The starting design is a 125-residue nanobody whose three CDR loops all rest against its target, a DUF4268 domain-containing protein from Thermococcus piezophilus. Every structure and outcome here is a prediction, with no experimental measurement behind it.

Target sequence: MKTLSINNVFSREEEFSDWLVENIEVLGEKIGIELEDIKREYQIGNYFVDILARDTNSGARVIIENQFGKTNHDHLGKILTYASGANAKIMVWIAEKFSDEHKQALNWLNENTRQDIGFFGLEVKAVRIGSSPYAMDFDVVVMPNQWQKN

Starting design: QVQLVESGGGSVQAGGSLRLSCAASGSVLDILFYGWFRQAPGKEREGVAALLVVVSSTYYADSVKGRFTVSLDNAKNTVYLQMNSLKPEDTALYYCAATDERIYDYLDPNDYKYWGQGTQVTVSA

This is the structural model for those sequences.
């Protein structure tokens, strides 16, 4: 199995965000949420949320923040700030690699927030098996406990 | 190594259409980007269109947006450039290019590693 970093697939993060919006059902399948009402660059005060969506089943707002490279404190801060500003219940953080510390932070948030609040962490890369073309691959590395049913 | 062979060039009147083909062979599974470039006499080679292989996304120079379409047939390892509403200023030698490395500007010829020999497109007024 061969892998590529997303920065070999796209030149810039905004192009990955655009692709993700056009292919949102791939993300929805991985996290078990049917996503609708997708908005890019949604303004909240002086900030712009990368992707805002809605969970079809609950009506809850979902924020999706993606990045190249390894997770960092700035993106965690953005996710929390945007969640409060958008009154979101579901937060999805997509990166090429999660540090153990950021996995633990999201797990701690899932354990210590209200039951309707959920944090997902996903690792993304392109993968090829044998002579197949490369395809995008998402791996869920953090999920809320109550979100794991079915 | 990758080899690229263009075909489909020719002469056409303004407003007409042509489809260029680029057959890729060799280490084609490693290709990450395809590009089409053109060079008119006395001018520098310029980017026309690009295709991001993994996700099938496409990018175009402003001068050709809405008129040109790039596509890939994975079964034939062939990249196409459909050129519609052709103008005399589209007259040039058209090149297919590819690379198996990260690039920073989809329409910069210096980012592409493999090149075809070119095919002539001539658009008469």
């Amino acid at each position: 199995m061969k892998t590529l970093s997303i920065n070999n697939v796209f030149s810039r993060e905004e192009e990955f965000s655009d692709w993700l919006v056009e292919n949102i059902e791939v993300l929805g399948e991985k996290i078990g949420i049917e996503l609708e009402d997708i908005k890019r660059e949604y303004q909240i005060g002086n900030y712009f949320v990368d992707i805002l969506a809605r969970d079809t089943n609950s009506g809850a707002r979902v924020i999706i923040e993606n990045q190249f490279g390894k997770t960092n404190h700035d993106h965690l801060g953005k996710i929390l700030t945007y969640a409060s500003g958008a009154n979101a219940k579901i937060m999805v953080w997509i990166a090429e690699k999660f540090s153990d510390e950021h996995k633990q932070a999201l797990n701690w948030l899932n354990e210590n927030t209200r039951q309707d609040i959920g944090f997902f962490g996903l690792e993304v890369k392109a993968v090829r098996i044998g002579s197949s073309p490369y395809a995008m691959d998402f791996d869920v590395v953090v999920m809320p406990n109550q979100w794991q049913k079915n | 190594q990758v080899q690229l062979v263009e075909s489909g060039g020719g002469s056409v009147q303004a407003g007409g259409s042509l489809r260029l083909s680029c057959a890729a062979s060799g280490s084609v599974l490693d290709i990450l980007f395809y590009g089409w470039f053109r060079q008119a006499p006395g001018k520098e080679r310029e980017g026309v269109a690009a295709l991001l292989v993994v996700v099938s996304s496409t990018y175009y120079a402003d001068s050709v947006k809405g008129r040109f379409t790039v596509s890939l047939d994975n079964a034939k390892n062939t990249v196409y450039l459909q050129m519609n509403s052709l103008k005399p200023e589209d007259t040039a030698l058209y090149y297919c290019a590819a690379t198996d490395e990260r690039i920073y500007d989809y329409l910069d010829p210096n980012d592409y590693k493999y090149w075809g020999q070119g095919t002539q497109v001539t658009v008469s007024a």

Numbering runs sequentially along each chain, without an antibody scheme. In CDR1, Asp30 forms a salt bridge with target Arg128. CDR2 lays Val54 and Val55 on a hydrophobic patch, while CDR3 hydrogen-bonds to target Asn7, Ser11 and Glu15. Each variant is made from the best design so far, the incumbent, and compared with it.

## Variant 1: position 32

Binder Leu32 rests against target Leu4. What does phenylalanine in place of Leu32 do to the interaction?

Prediction: It loosens it greatly. No reliable pose emerges, perhaps because the ring fits poorly in leucine's space.

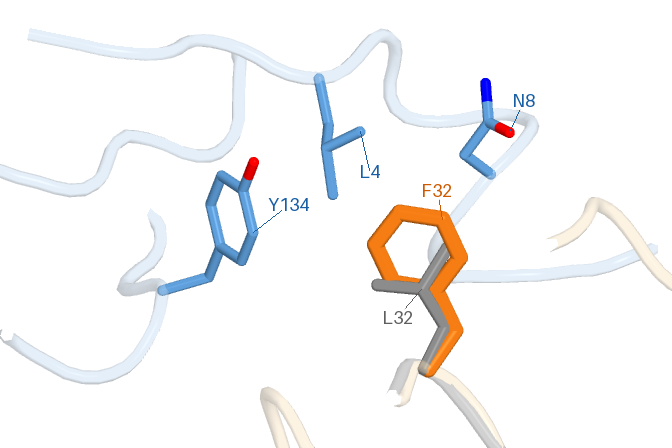
Phenylalanine (orange) in place of Leu32 (gray), overlaid on the earlier pose, with target Leu4, Asn8 and Tyr134 (blue). In every panel, a dashed line is a polar contact in that particular model; only those that persist from model to model count as bonds in the text.

## Variant 2: position 32

Would histidine in place of Leu32, beside that same target leucine, be a gain or a loss for binding?

Prediction: A large loss. The pose is again uncertain; a polar ring probably makes a poor partner for leucine.

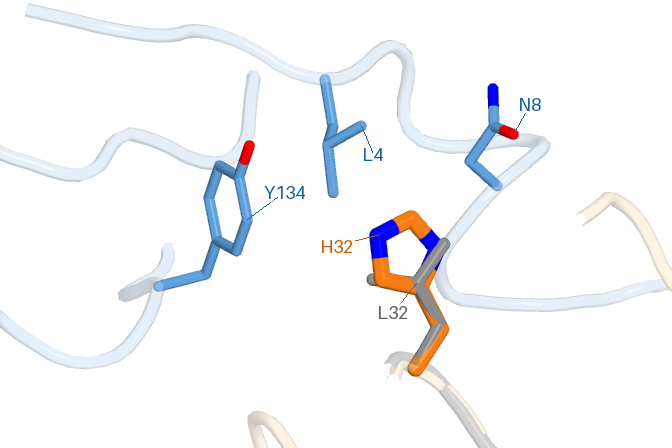
Histidine in place of Leu32, overlaid on the earlier pose, with target Leu4, Asn8 and Tyr134.

## Variant 3: position 33

In CDR1, Phe33 only grazes target Asn8 and Val9. Will histidine in place of Phe33 let the binder engage more strongly?

Prediction: Yes, more strongly, and this becomes the incumbent. Histidine packs against Val9 and hydrogen-bonds to the Asn8 backbone, a bond phenylalanine cannot offer and the likely source of the gain. Binder Leu52 also meets target Phe10, and the binder backbone gains a bond from Arg102 to Asn8 while losing one from Ile103 to target Ser11.

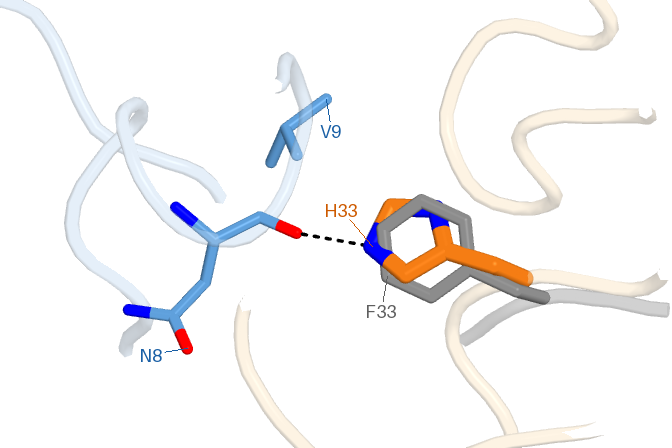
Histidine in place of Phe33, with target Asn8 and Val9.

## Variant 4: position 29

Leu29 in CDR1 touches target Ser131, and its backbone hydrogen-bonds to target Arg128. Does isoleucine in place of Leu29 give the target a stronger partner?

Prediction: Yes, a stronger partner, and the edit is kept. Isoleucine retains both contacts and also leans on Arg128, suggesting that branching nearer the backbone suits this surface.

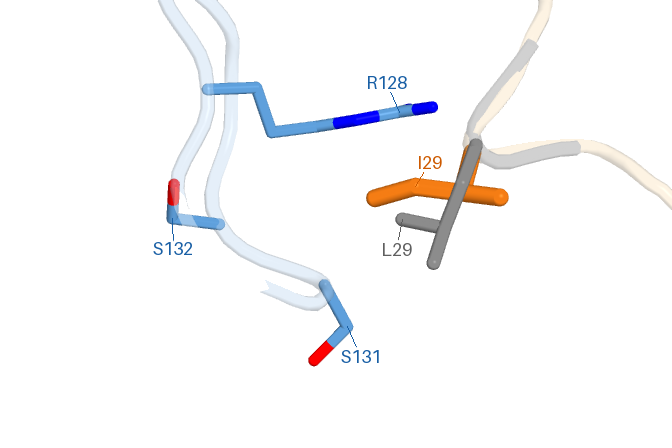
Isoleucine in place of Leu29, with target Arg128, Ser131 and Ser132.

## Variant 5: position 29

With those contacts established, does glutamine in place of Ile29 push affinity up or down?

Prediction: Down. The backbone bond survives, but packing against target Arg128 and Ser131 disappears. That apparently outweighs the contacts binder Tyr106 gains with target Ser11.

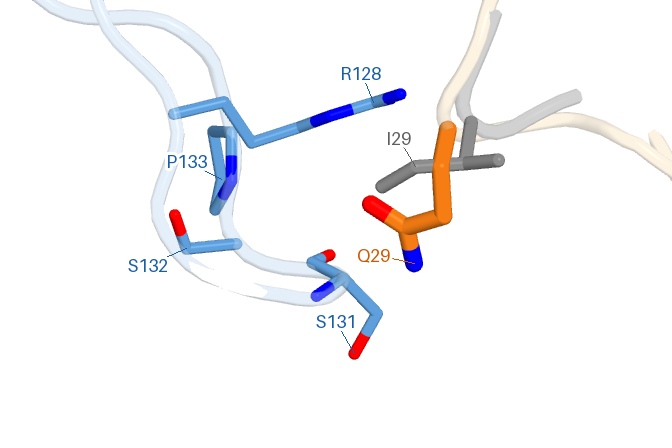
Glutamine in place of Ile29, with target Arg128 and Ser131 through Pro133.

## Variant 6: position 59

Tyr59 in CDR2 lies against Glu15 on a target helix. What is isoleucine in place of Tyr59 likely to do to binding?

Prediction: Likely diminish it. Isoleucine makes no lasting contact, presumably lacking the reach. Binder Tyr106 gains hydrogen bonds to target Ser11 and Glu15 without making up the difference.

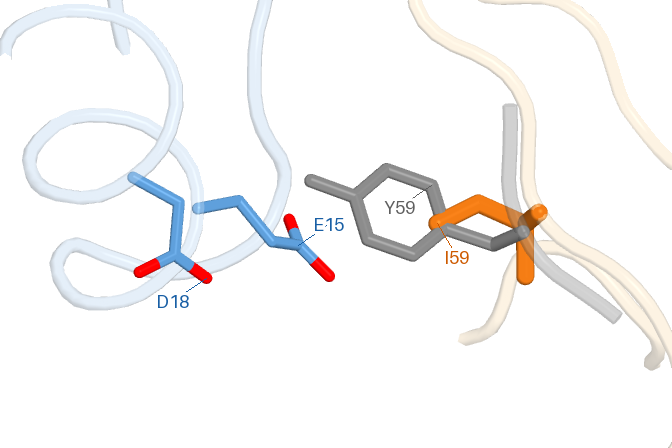
Isoleucine in place of Tyr59, with target Glu15 and Asp18.

## Variant 7: position 102

Arg102 in CDR3 lies along target Asn7 and Asn8 and hydrogen-bonds to the Asn7 backbone. What does threonine in place of Arg102 do to the interaction?

Prediction: It loosens it sharply. Threonine bonds to Asn8, and binder Ile103 and Tyr106 gain bonds to target Ser11, but losing Asn7 seems to matter more.

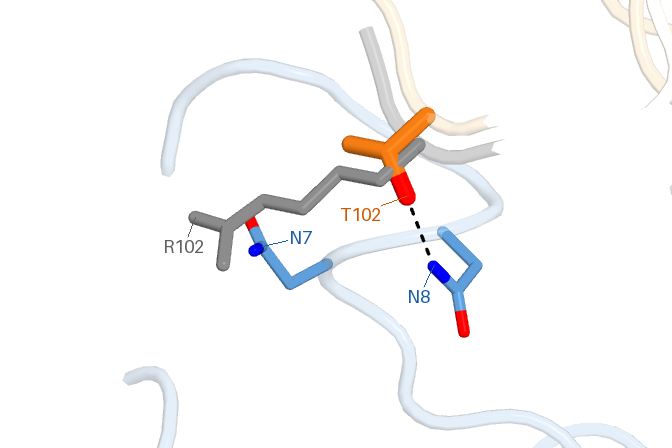
Threonine in place of Arg102, with target Asn7 and Asn8.

## Variant 8: position 102

Facing the same two asparagines, would alanine in place of Arg102 be a gain or a loss?

Prediction: A loss. Alanine touches target Asn8 and bonds to it through the backbone, but is probably too short to hold Asn7. The contacts do not clearly explain why it costs less than threonine.

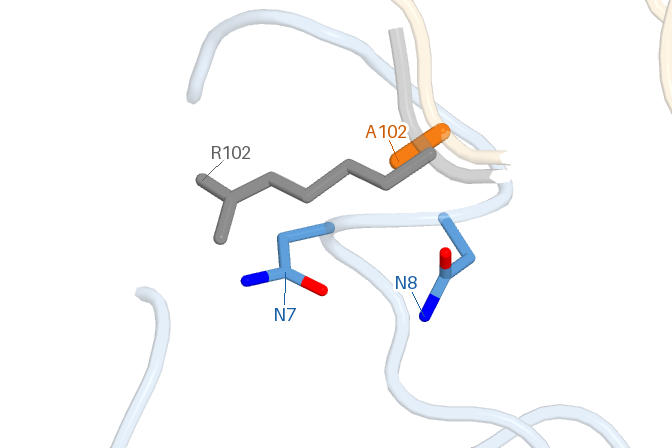
Alanine in place of Arg102, with target Asn7 and Asn8.

## Variant 9: position 102

Will tyrosine in place of Arg102 engage that asparagine pair, and the target, more strongly?

Prediction: No, far less strongly. The binder finds no dependable pose, suggesting that bulk cannot replace arginine's flexible reach and hydrogen-bonding tip.

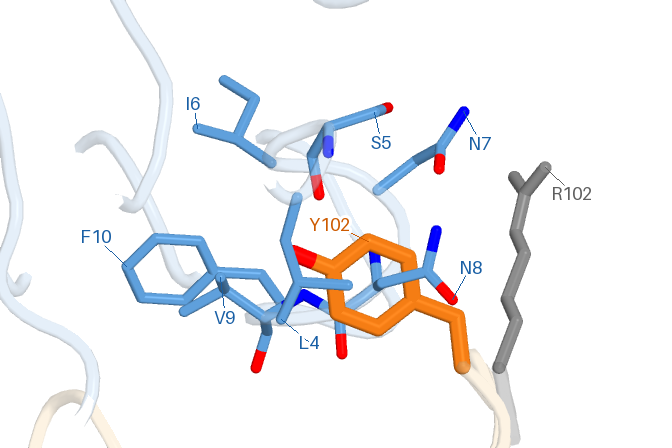
Tyrosine in place of Arg102, overlaid on the earlier pose, with target Leu4 through Phe10.

## Variant 10: position 106

In the incumbent's CDR3, Tyr106 rests on target Glu15. Does arginine in place of Tyr106 make a stronger partner?

Prediction: Yes, a stronger one, and it becomes the incumbent. Arginine keeps the packing and adds a salt bridge to Glu15, which plausibly outweighs the nearby positive charge of target Arg12. Binder Leu52 now touches Glu15 too, and binder Tyr59 hydrogen-bonds to target Asp18.

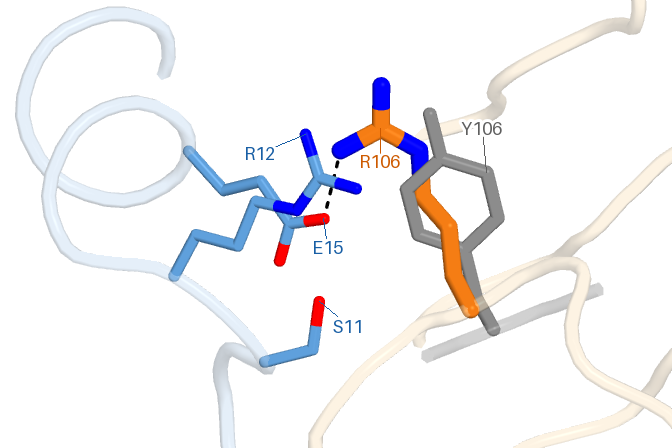
Arginine in place of Tyr106, with target Ser11, Arg12 and Glu15.

## Variant 11: position 59

Binder Tyr59 now contacts both target Glu15 and Asp18. Does methionine in place of Tyr59 move affinity up or down?

Prediction: Far down, with no trustworthy pose. Methionine has neither the ring nor the hydroxyl that these contacts appear to need.

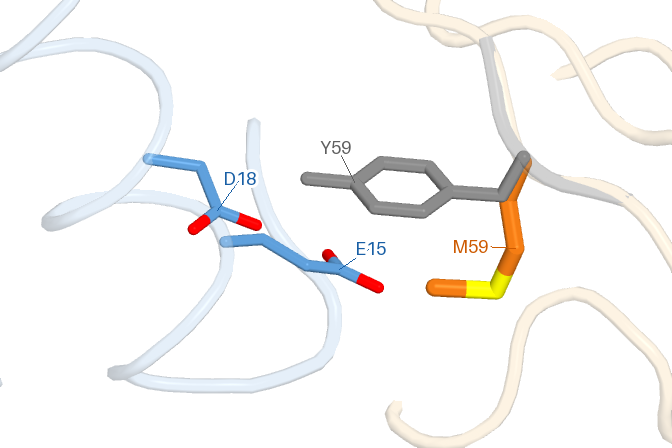
Methionine in place of Tyr59, overlaid on the earlier pose, with target Glu15 and Asp18.

## Variant 12: position 54

Binder Val54 nestles against target Val9 and Tyr134. What is leucine in place of Val54 likely to do to binding?

Prediction: Likely diminish it greatly. Leucine touches the same pair, but binder Ile29 loses its bond to target Arg128 and its contact with Ser131, while binder Leu32 trades target Leu4 for Asn8. The extra bulk may displace CDR1.

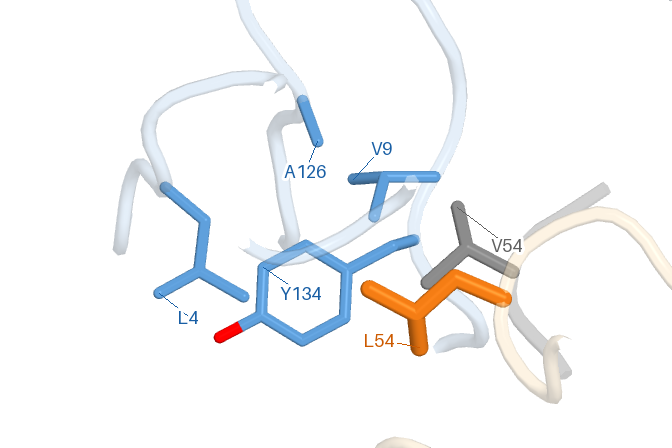
Leucine in place of Val54, with target Leu4, Val9, Ala126 and Tyr134.

## Variant 13: position 55

Binder Val55 sits among target Val9, Phe10, Trp19 and Met136. What does tyrosine in place of Val55 do to the interaction?

Prediction: It loosens it severely. No convincing pose remains; this hydrophobic pocket is probably too small for tyrosine.

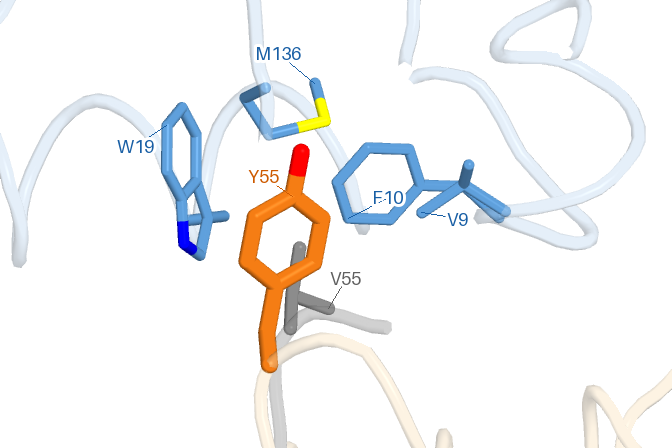
Tyrosine in place of Val55, overlaid on the earlier pose, with target Val9, Phe10, Trp19 and Met136.

## Variant 14: position 102

Binder Arg102 touches and hydrogen-bonds to target Asn7 and Asn8. Would leucine in place of Arg102 be a gain or a loss?

Prediction: A heavy loss. The binder's placement becomes uncertain, consistent with this polar site preferring arginine's long, hydrogen-bonding side chain.

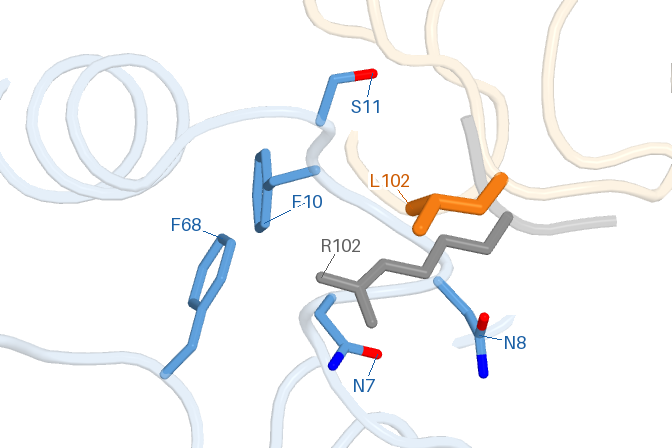
Leucine in place of Arg102, with target Asn7, Asn8, Phe10, Ser11 and Phe68.

## Variant 15: position 59

Will glycine in place of Tyr59, the partner of target Glu15 and Asp18, let the binder engage more strongly?

Prediction: No, much less strongly. Glycine holds no steady contact, and binder Leu52 also leaves Glu15. Removing the side chain may unsettle CDR2 more widely.

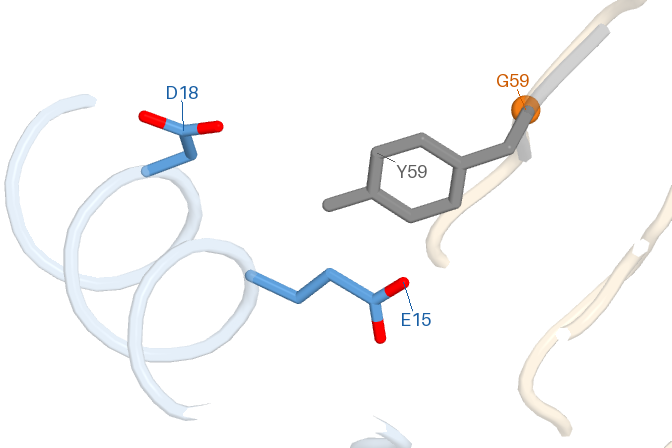
Glycine in place of Tyr59, with target Glu15 and Asp18.

## Variant 16: position 32

Binder Leu32 still meets target Leu4. Does tyrosine in place of Leu32 give the target a stronger partner?

Prediction: No, a far weaker one. Tyrosine reaches target Tyr134 as well as Leu4, but binder Leu52 and Tyr59 lose target Glu15 and Asp18, respectively. Accommodating the ring may shift the binder.

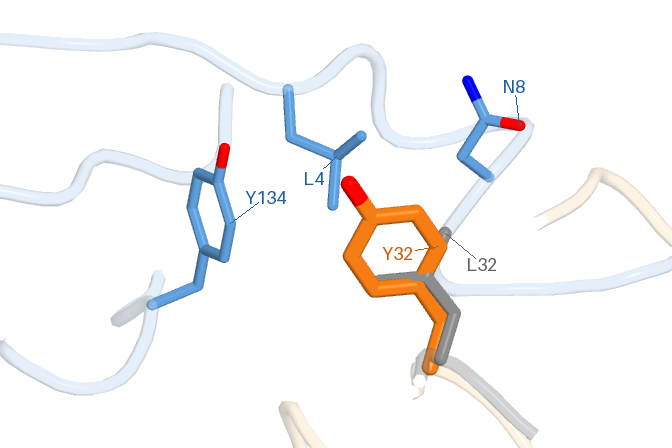
Tyrosine in place of Leu32, with target Leu4, Asn8 and Tyr134.

## Variant 17: position 32

On the present incumbent, does phenylalanine in place of Leu32, beside target Leu4, push affinity up or down?

Prediction: Far down, as before. The ring touches target Leu4 and Tyr134, but binder Ile29 loses its bond to target Arg128, and binder Arg102 its packing against target Asn8. A ring seems disruptive even without a hydroxyl.

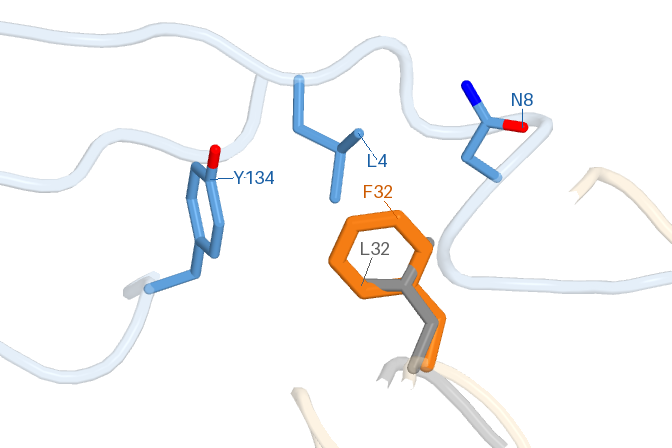
Phenylalanine in place of Leu32, with target Leu4, Asn8 and Tyr134.

## Variant 18: position 103

Ile103 in CDR3 leans on target Ser11. What is tyrosine in place of Ile103 likely to do to binding?

Prediction: Likely diminish it greatly. Tyrosine still touches Ser11, but binder Leu52 parts from target Glu15, and binder Tyr59 from target Asp18. The larger residue may nudge CDR2 away from the helix.

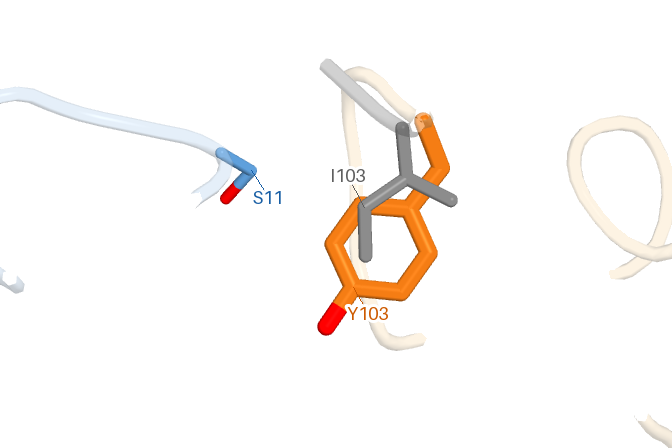
Tyrosine in place of Ile103, with target Ser11.

## What this target wants

The best design is variant 10, with isoleucine in place of Leu29, histidine in place of Phe33 and arginine in place of Tyr106. It is predicted to bind far better than the start, with a confidently modelled interface.

Final design: QVQLVESGGGSVQAGGSLRLSCAASGSVIDILHYGWFRQAPGKEREGVAALLVVVSSTYYADSVKGRFTVSLDNAKNTVYLQMNSLKPEDTALYYCAATDERIYDRLDPNDYKYWGQGTQVTVSA

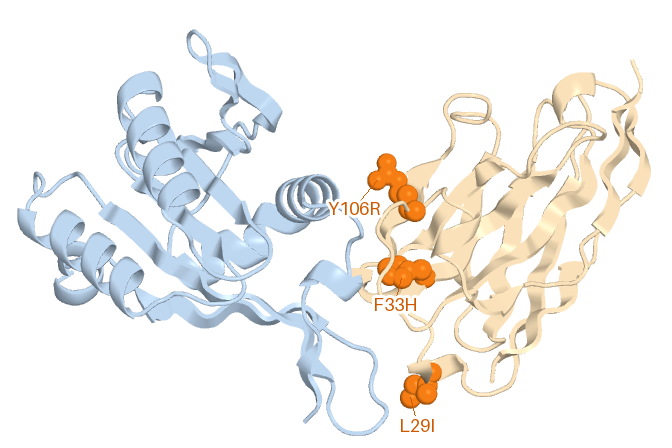
The final complex, target pale blue and binder pale orange, with side chains that differ from the start as orange spheres.

The predictions favor closely fitted aliphatic side chains on the binder: Val54 and Val55 on the hydrophobic patch around target Val9, Leu32 against target Leu4, Ile29 beside target Arg128 and Ser131, and Ile103 on target Ser11.

Around these, they favor specific polar partners. Binder His33 and Arg102 hydrogen-bond to the target backbone at Asn8 and Asn7, while binder Tyr59 and Arg106 meet the acidic helix bearing Glu15 and Asp18. Binder Asp30 and Asp105 form salt bridges with target Arg128 and Arg12, though no variant tests them.

The predictions argue against rings at binder positions 32, 55 and 103, leucine at 54, glutamine at 29, and giving up Tyr59 or Arg102. An added local contact can come with losses elsewhere, so each edit is best judged across the whole interface.